Interviewer: The target is a YbaB/EbfC DNA-binding family protein from Micromonosporaceae: MDDIDATEEWLQSWAVGVDRQAEQSAELTRRVAAVNGEAASRDGAIRVVVKASGQVDRLELDDRVRALPGQVLAGRIMEVLRLAEADVSARVADQAAQTVGTDTETGRAVVQSFETRFPAVDRGEQEGARRGW

The starting antibody Fv, numbered sequentially along each chain, is: VH: EVQLVESGGGLVQPGRSLRLSCTASGFTFSGGSIDWVRQAPGKGLEWVAEIELNQYASHTEYAESVKGRFTISRDDSKSIVYLQMNSLRTEDTALYYCTRLAVVIGAGSNFYYMSVWGKGTTVTVSS VL: DIQMTQSPSSVSASVGDRVTITCRASQSNKFSFNWYQQKPGKAPKLLIYKASNLQSGVPSRFSGSGSGTDFTLTISSLQPEDFASYFCQQEGLLPITFGGGTKVEME

Computed backbone of the complex, before any changes:
Amino acid sequence: MDDIDATEEWLQSWAVGVDRQAEQSAELTRRVAAVNGEAASRDGAIRVVVKASGQVDRLELDDRVRALPGQVLAGRIMEVLRLAEADVSARVADQAAQTVGTDTETGRAVVQSFETRFPAVDRGEQEGARRGW
Amino acid sequence: EVQLVESGGGLVQPGRSLRLSCTASGFTFSGGSIDWVRQAPGKGLEWVAEIELNQYASHTEYAESVKGRFTISRDDSKSIVYLQMNSLRTEDTALYYCTRLAVVIGAGSNFYYMSVWGKGTTVTVSS
Amino acid sequence: DIQMTQSPSSVSASVGDRVTITCRASQSNKFSFNWYQQKPGKAPKLLIYKASNLQSGVPSRFSGSGSGTDFTLTISSLQPEDFASYFCQQEGLLPITFGGGTKVEME
Repeated sequence: MDDIDATEEWLQSWAVGVDRQAEQSAELTRRVAAVNGEAASRDGAIRVVVKASGQVDRLELDDRVRALPGQVLAGRIMEVLRLAEADVSARVADQAAQTVGTDTETGRAVVQSFETRFPAVDRGEQEGARRGW
Repeated sequence: EVQLVESGGGLVQPGRSLRLSCTASGFTFSGGSIDWVRQAPGKGLEWVAEIELNQYASHTEYAESVKGRFTISRDDSKSIVYLQMNSLRTEDTALYYCTRLAVVIGAGSNFYYMSVWGKGTTVTVSS
Repeated sequence: DIQMTQSPSSVSASVGDRVTITCRASQSNKFSFNWYQQKPGKAPKLLIYKASNLQSGVPSRFSGSGSGTDFTLTISSLQPEDFASYFCQQEGLLPITFGGGTKVEME
């Protein structure tokens, strides 16, 4: 059982409640199940799509990659996969914000579960904010 | 806080070698790259070399002007990136910056930019 | 290699002036086109990424536009702190390349 399935079961338990928060949690569960993450390499020659479960849905390679040593190509594919997985976490955070809110116990738990499994990558906005203008 | 600090610059004669160090703090080597960019006195910016921070395999790239003479490497245990500069020429005289090439994830697209720059270390190659 | 032709190489301007800097890539770049500001004696700082997105904390008087091969940085009303050099950059094909720079000076 992976972290996504356990998180969805936990969210469904919360949704059984009789209030509006339960309805928002059920909606979050449905939206998270539909999330796909995707990324491409810098030159666009490698594209990966992953499902919210982490299962790879698509791997697209442009013929340009044939010029690369196999070890280099493998490393780049794995890096694009990592970026696609981070995109899952980013999209899940957006869904939590649109439903239960990221500052709720449910929202934080869902976001943390995905970020633990699919770690975030550096984002320019976060780095820029720390530096100021 | 993310910081990069360069060291190892100096005055050397043509044909000699120097090793520059870029010490990173405030982030884990886990994607993107560390790049070296140089700026000759009164001139613009020139990209020199790159090492990917890929945890599965590292890839390096070099500007044509330094290929075969410069070698970039990393020591993950110390969070240091090195630039070994051999067979130095007077045209290698510059302020050398290390920089963090970060990525912004977008739906179906990723964008890269140099998010953090060090203060630079000066390399002067003259007889 | 993608060549970046940046113009003008320098501009003399007064506080309050509108300043426009252009950059042309020798071929189309689908990925990253960025602008950096560099003040004397300092390292460059990211100003705009992805052609038109302002880095956090960058004043709204800065704007970027363009697509394909032609890109523009505009300062709508120049302020004293904006006297600096500006560089465009492409990051989509190696080698990473920069424009030659534009020095914005007080008239």

Designer: Every structure here, and every verdict on whether binding rises, falls or holds steady, is computed rather than measured.

Interviewer: Is V to R at heavy position 103, with G to Y at light position 92, harmful or helpful to the complex?

Designer: Harmful, by prediction. Heavy V103 in CDR-H3 rests against target V121, while light G92 in CDR-L3 grazes target R42. Both replacements are much bulkier and may crowd the interface, but the variant has no reliable pose, and neither can be blamed alone.

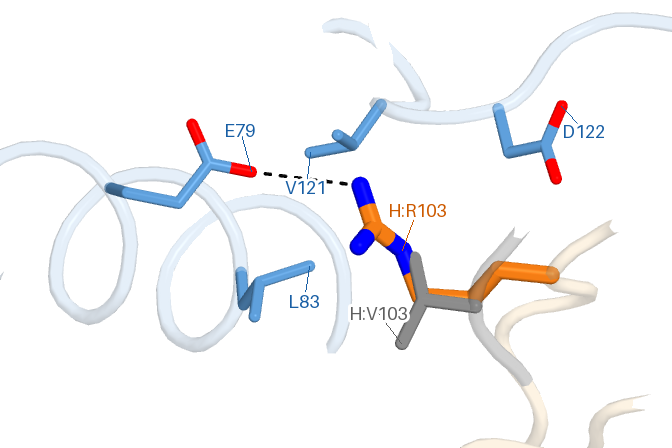
V to R at heavy position 103, with the old side chain gray, the new one orange, and target E79, L83, V121 and D122 blue. In every panel, a dashed line is a polar contact in that particular model; the text goes by what most predictions agree on, which may be fewer bonds.

Interviewer: Could Y to N at heavy position 112 cost the binder some grip?

Designer: Yes, the predicted grip loosens. This CDR-H3 tyrosine lies against target R42, and with asparagine the binder cannot be placed confidently. An aromatic ring probably offers arginine a broad face that a small amide lacks.

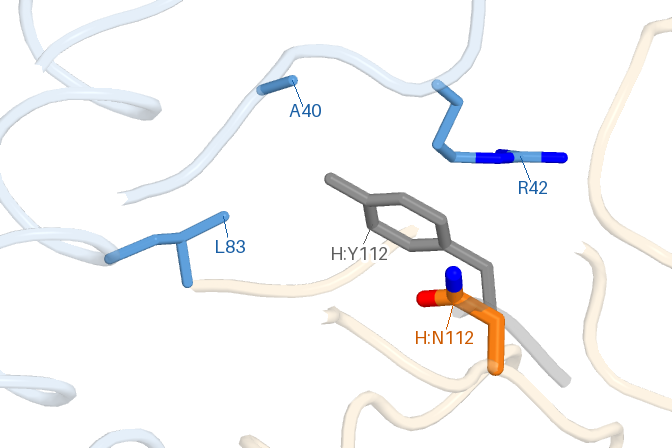
Y to N at heavy position 112, with target A40, R42 and L83.

Interviewer: Could E to Q at heavy position 52 give a tighter hold?

Designer: No, a looser hold is expected. Heavy E52 in CDR-H2 only brushes target R76, but glutamine keeps its shape while removing its charge, so electrostatic attraction plausibly matters. The new contacts are uncertain.

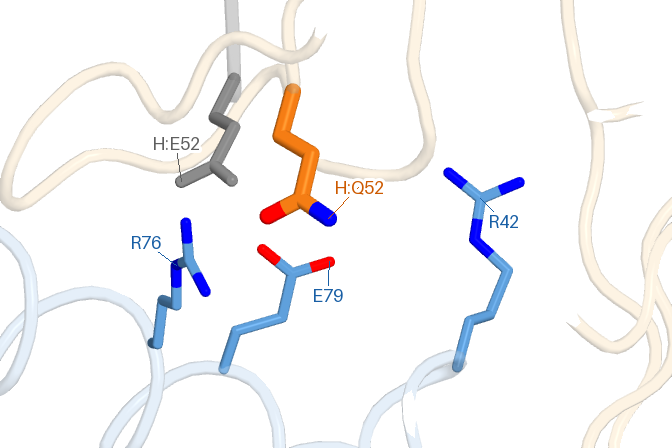
E to Q at heavy position 52, with target R42, R76 and E79.

Interviewer: Suppose N to E at heavy position 110 is introduced. What happens to binding?

Designer: It is predicted to weaken. Heavy N110 in CDR-H3 hydrogen-bonds to the backbone of target A40. Glutamate adds charge and loses the amide's hydrogen-bond donor, which may spoil that fit, though no dependable pose emerges to show it.

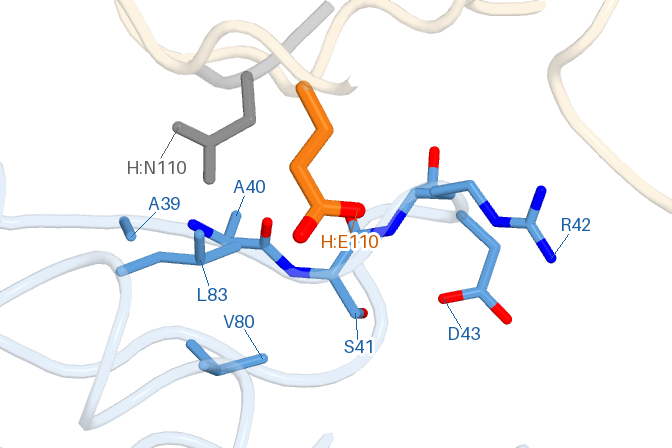
N to E at heavy position 110, laid onto the earlier design's pose, with target A39, A40, S41 and R42.

Interviewer: Does Y to T at heavy position 56, with V to Q at heavy position 104, harm or help?

Designer: It harms predicted binding, so the starting design remains the incumbent. Heavy Y56 in CDR-H2 covers target G75 and M78, while heavy V104 in CDR-H3 skims target G124. Losing the ring's cover of that helix could be costly, but the substitutions come together and the new arrangement is unresolved.

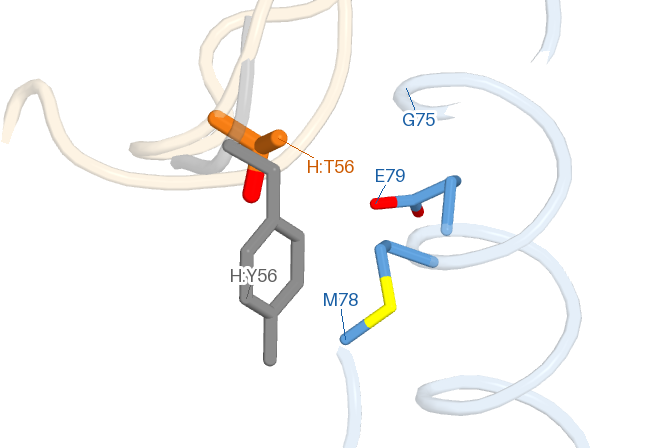
Y to T at heavy position 56, with target G75, M78 and E79.

Interviewer: Could A to V at heavy position 57 loosen the grip?

Designer: No, the modelled grip tightens, and this variant becomes the incumbent. The CDR-H2 alanine hardly reaches target Q71 and G75, whereas valine sits against G75, probably filling space that glycine leaves on the helix. The pose also shifts: heavy R100 gains a salt bridge to target E125, and light S56 leaves target A129.

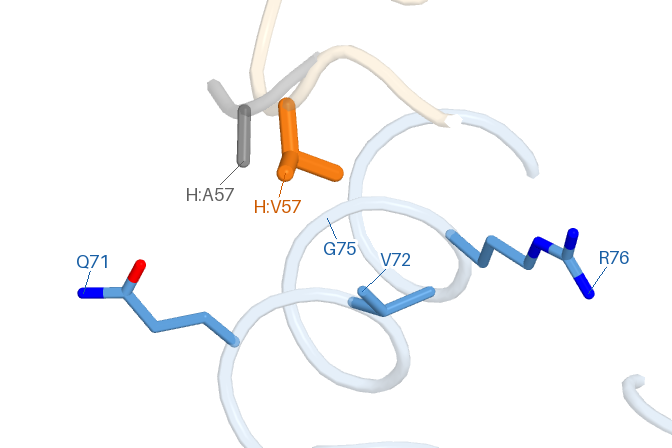
A to V at heavy position 57, with target Q71, V72, G75 and R76.

Interviewer: Could S to N at heavy position 30, with E to P at light position 91, strengthen the hold?

Designer: Yes, the computed hold is tighter, and both carry forward. Heavy position 30 in CDR-H1 still hydrogen-bonds to target R82, now through its own backbone. Light position 91 in CDR-L3 trades a salt bridge with target R42 for a backbone hydrogen bond. Elsewhere, the heavy I105 backbone bonds to target R123 and light L93 meets target D43, while the bridge to target E125 goes. Proline may favorably constrain its loop, but the credit cannot be divided.

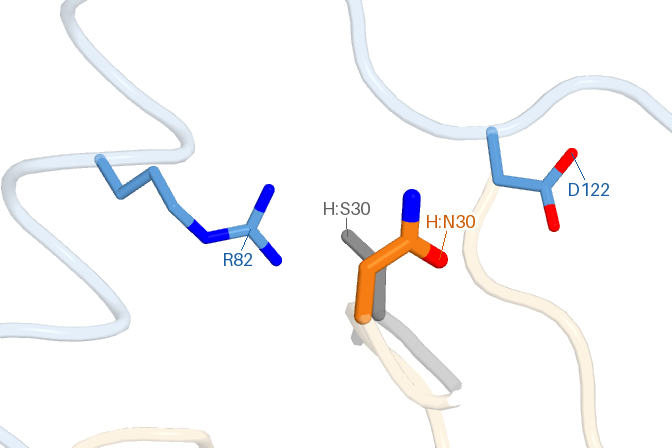
S to N at heavy position 30, with target R82 and D122.

Interviewer: Suppose the binder takes H to Y at heavy position 59 and L to Y at heavy position 101. What follows?

Designer: Little predicted change, so the incumbent stays. In CDR-H2, heavy Y59 still touches target V72 but loses histidine's packing and hydrogen bond with target R76. In CDR-H3, heavy Y101 leans on target R42 as leucine does. New packing on target S41 and D43 may be offset by lost backbone bonds to target R123 and R42, and by light K30 approaching the similarly charged target R64.

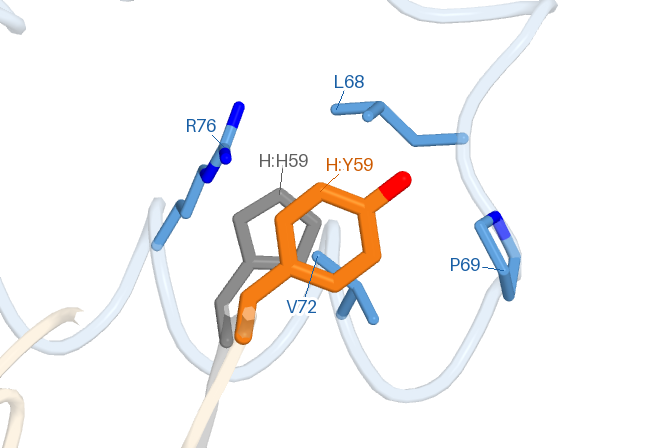
H to Y at heavy position 59, with target L68, P69, V72 and R76.

Interviewer: Is R to Y at heavy position 100, with Y to T at heavy position 112, harmful or helpful?

Designer: Very harmful in the prediction. These CDR-H3 substitutions remove the charge that pairs with target D122 and the ring that lies on target R42, and no trustworthy pose remains. That fits the earlier loss at heavy 112, although each substitution's share is unknown.

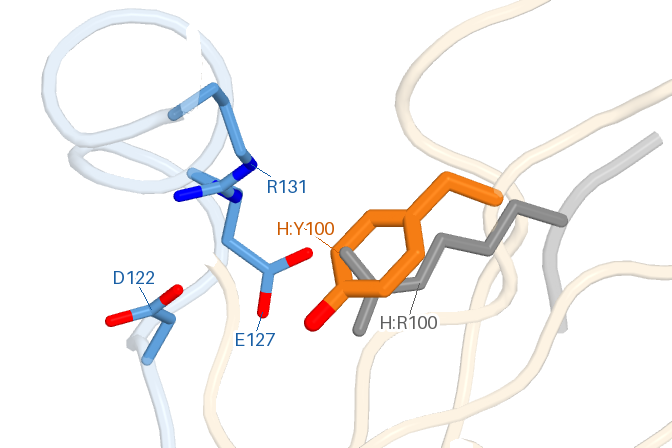
R to Y at heavy position 100, with target D122, E127 and R131.

Interviewer: Could Q to E at heavy position 55 cost some grip?

Designer: Yes, the expected grip loosens sharply. This CDR-H2 glutamine grazes target R82, yet glutamate finds no stable partner despite its complementary charge. Heavy Y56, L101 and I105 also lose contacts with target E79, R42 and R123, respectively. The small local change does not explain so large a loss.

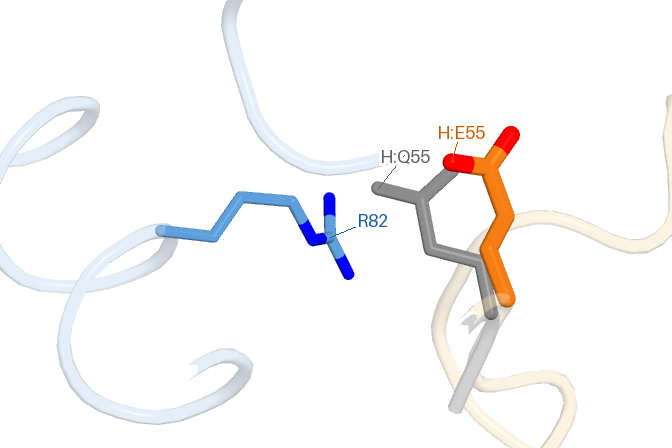
Q to E at heavy position 55, with target R82.

Interviewer: Could P to S at light position 95 give a tighter hold?

Designer: Yes, a tighter hold is predicted, making this the incumbent. The CDR-L3 proline has no lasting contact and serine only brushes target R42, so the benefit may be indirect, through a more flexible loop. Heavy Y112 gains a hydrogen bond to the target A40 backbone, heavy V104 meets target Q126, and heavy R100 switches its salt bridge from target D122 to E125. Heavy H59 and I105 lose their hydrogen bonds to target R76 and R123.

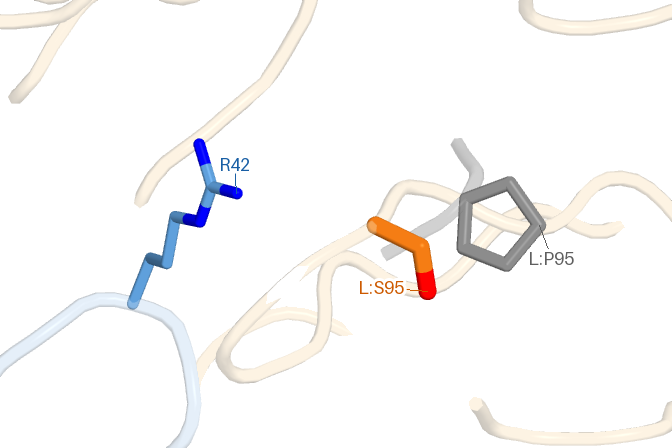
P to S at light position 95, with target R42.

Interviewer: Suppose N to R at heavy position 110 is introduced. How does binding respond?

Designer: It is expected to weaken greatly. Asparagine nestles against target A39 and bonds to the A40 backbone, while arginine holds no steady contact. The pose shifts, heavy Y56 loses target G75 and E79, and heavy E52 approaches the like-charged E79. Since both charges fare poorly at heavy 110, the site probably favors a compact, neutral side chain.

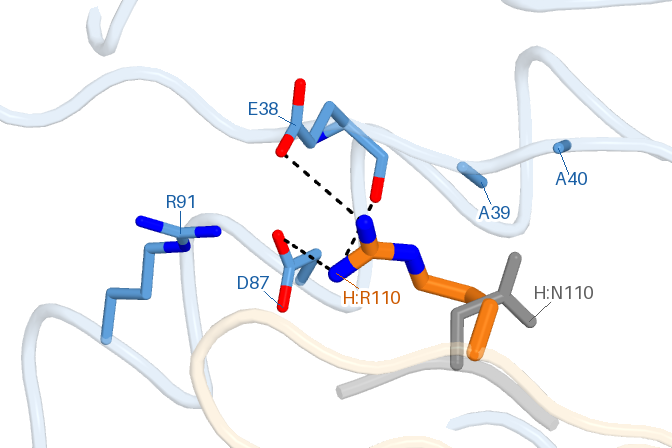
N to R at heavy position 110, with target E38, A39, A40, D87 and R91.

Interviewer: Does N to S at heavy position 30, with G to D at heavy position 108, harm or help?

Designer: It helps the modelled complex, and both enter the incumbent. The restored serine gives up the backbone bond to target R82, merely skimming R82 and D122. In CDR-H3, glycine grazes target D87 and R91, and aspartate grazes E38 and R91. Heavy Y56 gains packing on target R82, while heavy I105 leaves target A86. Attraction to target R91 may contribute, but these faint contacts do not settle the cause.

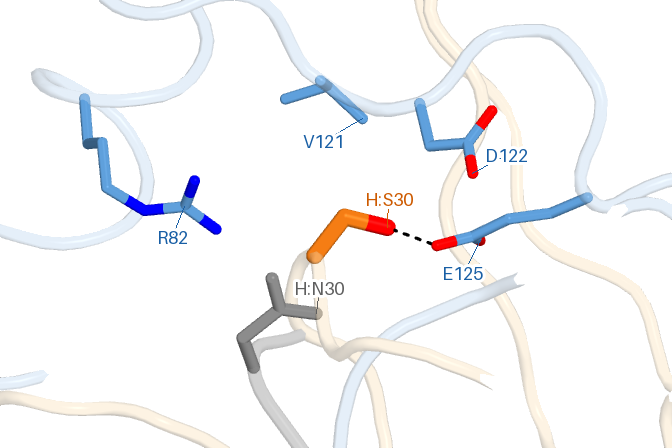
N to S at heavy position 30, with target R82, V121, D122 and E125.

Interviewer: Could G to D at heavy position 26, with R to K at heavy position 100, weaken the grip?

Designer: No, the predicted grip stays about the same, and the incumbent stands. Neither the CDR-H1 glycine nor, by now, the CDR-H3 arginine steadily touches the target. Nor do their replacements, which probably explains the tolerance.

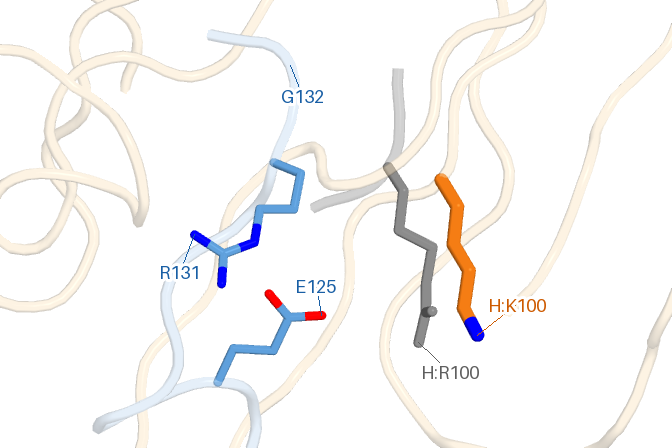
R to K at heavy position 100, with target E125, R131 and G132.

Interviewer: Could S to H at heavy position 33 tighten the hold?

Designer: No, the computed hold is looser. The CDR-H1 serine brushes target R42, and histidine also reaches R76 and E79, all lightly. Its bulk may drive the accompanying shift in pose. Heavy E52 swaps target R76 for R82 and nears the negative E79, while heavy N54 loses target G75 and E79. A salt bridge from heavy E61 to target R76 apparently cannot compensate.

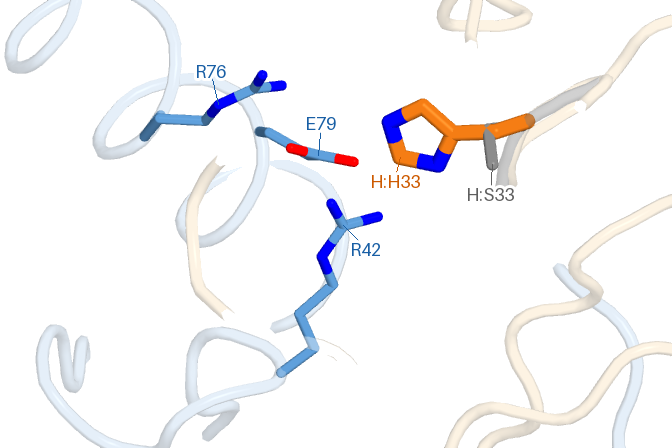
S to H at heavy position 33, with the old binder laid onto the new pose beside target R42, R76 and E79.

Interviewer: Which design comes out best overall?

Designer: The one with A to V at heavy position 57, G to D at heavy position 108, E to P at light position 91 and P to S at light position 95. Its interface is confidently modelled, and it is predicted to bind far better than the start: VH: EVQLVESGGGLVQPGRSLRLSCTASGFTFSGGSIDWVRQAPGKGLEWVAEIELNQYVSHTEYAESVKGRFTISRDDSKSIVYLQMNSLRTEDTALYYCTRLAVVIGADSNFYYMSVWGKGTTVTVSS VL: DIQMTQSPSSVSASVGDRVTITCRASQSNKFSFNWYQQKPGKAPKLLIYKASNLQSGVPSRFSGSGSGTDFTLTISSLQPEDFASYFCQQPGLLSITFGGGTKVEME

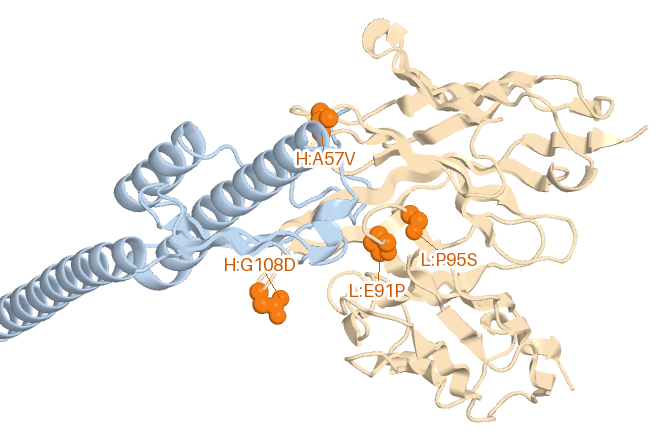
The whole final complex, with the target pale blue, the binder pale orange and side chains that differ from the start as orange spheres.

Interviewer: What does this target want from a binder?

Designer: The predictions favor surrounding target R42 with an acid at heavy 50, an aromatic ring at heavy 112 and backbone hydrogen bonds from light 92 and 95. Along the target helix from V72 to R82, they favor an acid at heavy 52 for R76, an amide at heavy 54, a ring at heavy 56 and a compact hydrophobic residue at heavy 57. A small neutral amide at heavy 110 suits the target A40 backbone. Hydrophobic heavy V103 and I105 cover target L83, while light L93 and L94 cover target L68.

They disfavor long charged side chains at heavy 110, glutamate at heavy 55, histidine at heavy 33, and losing the charge at heavy 52 or the ring at heavy 112.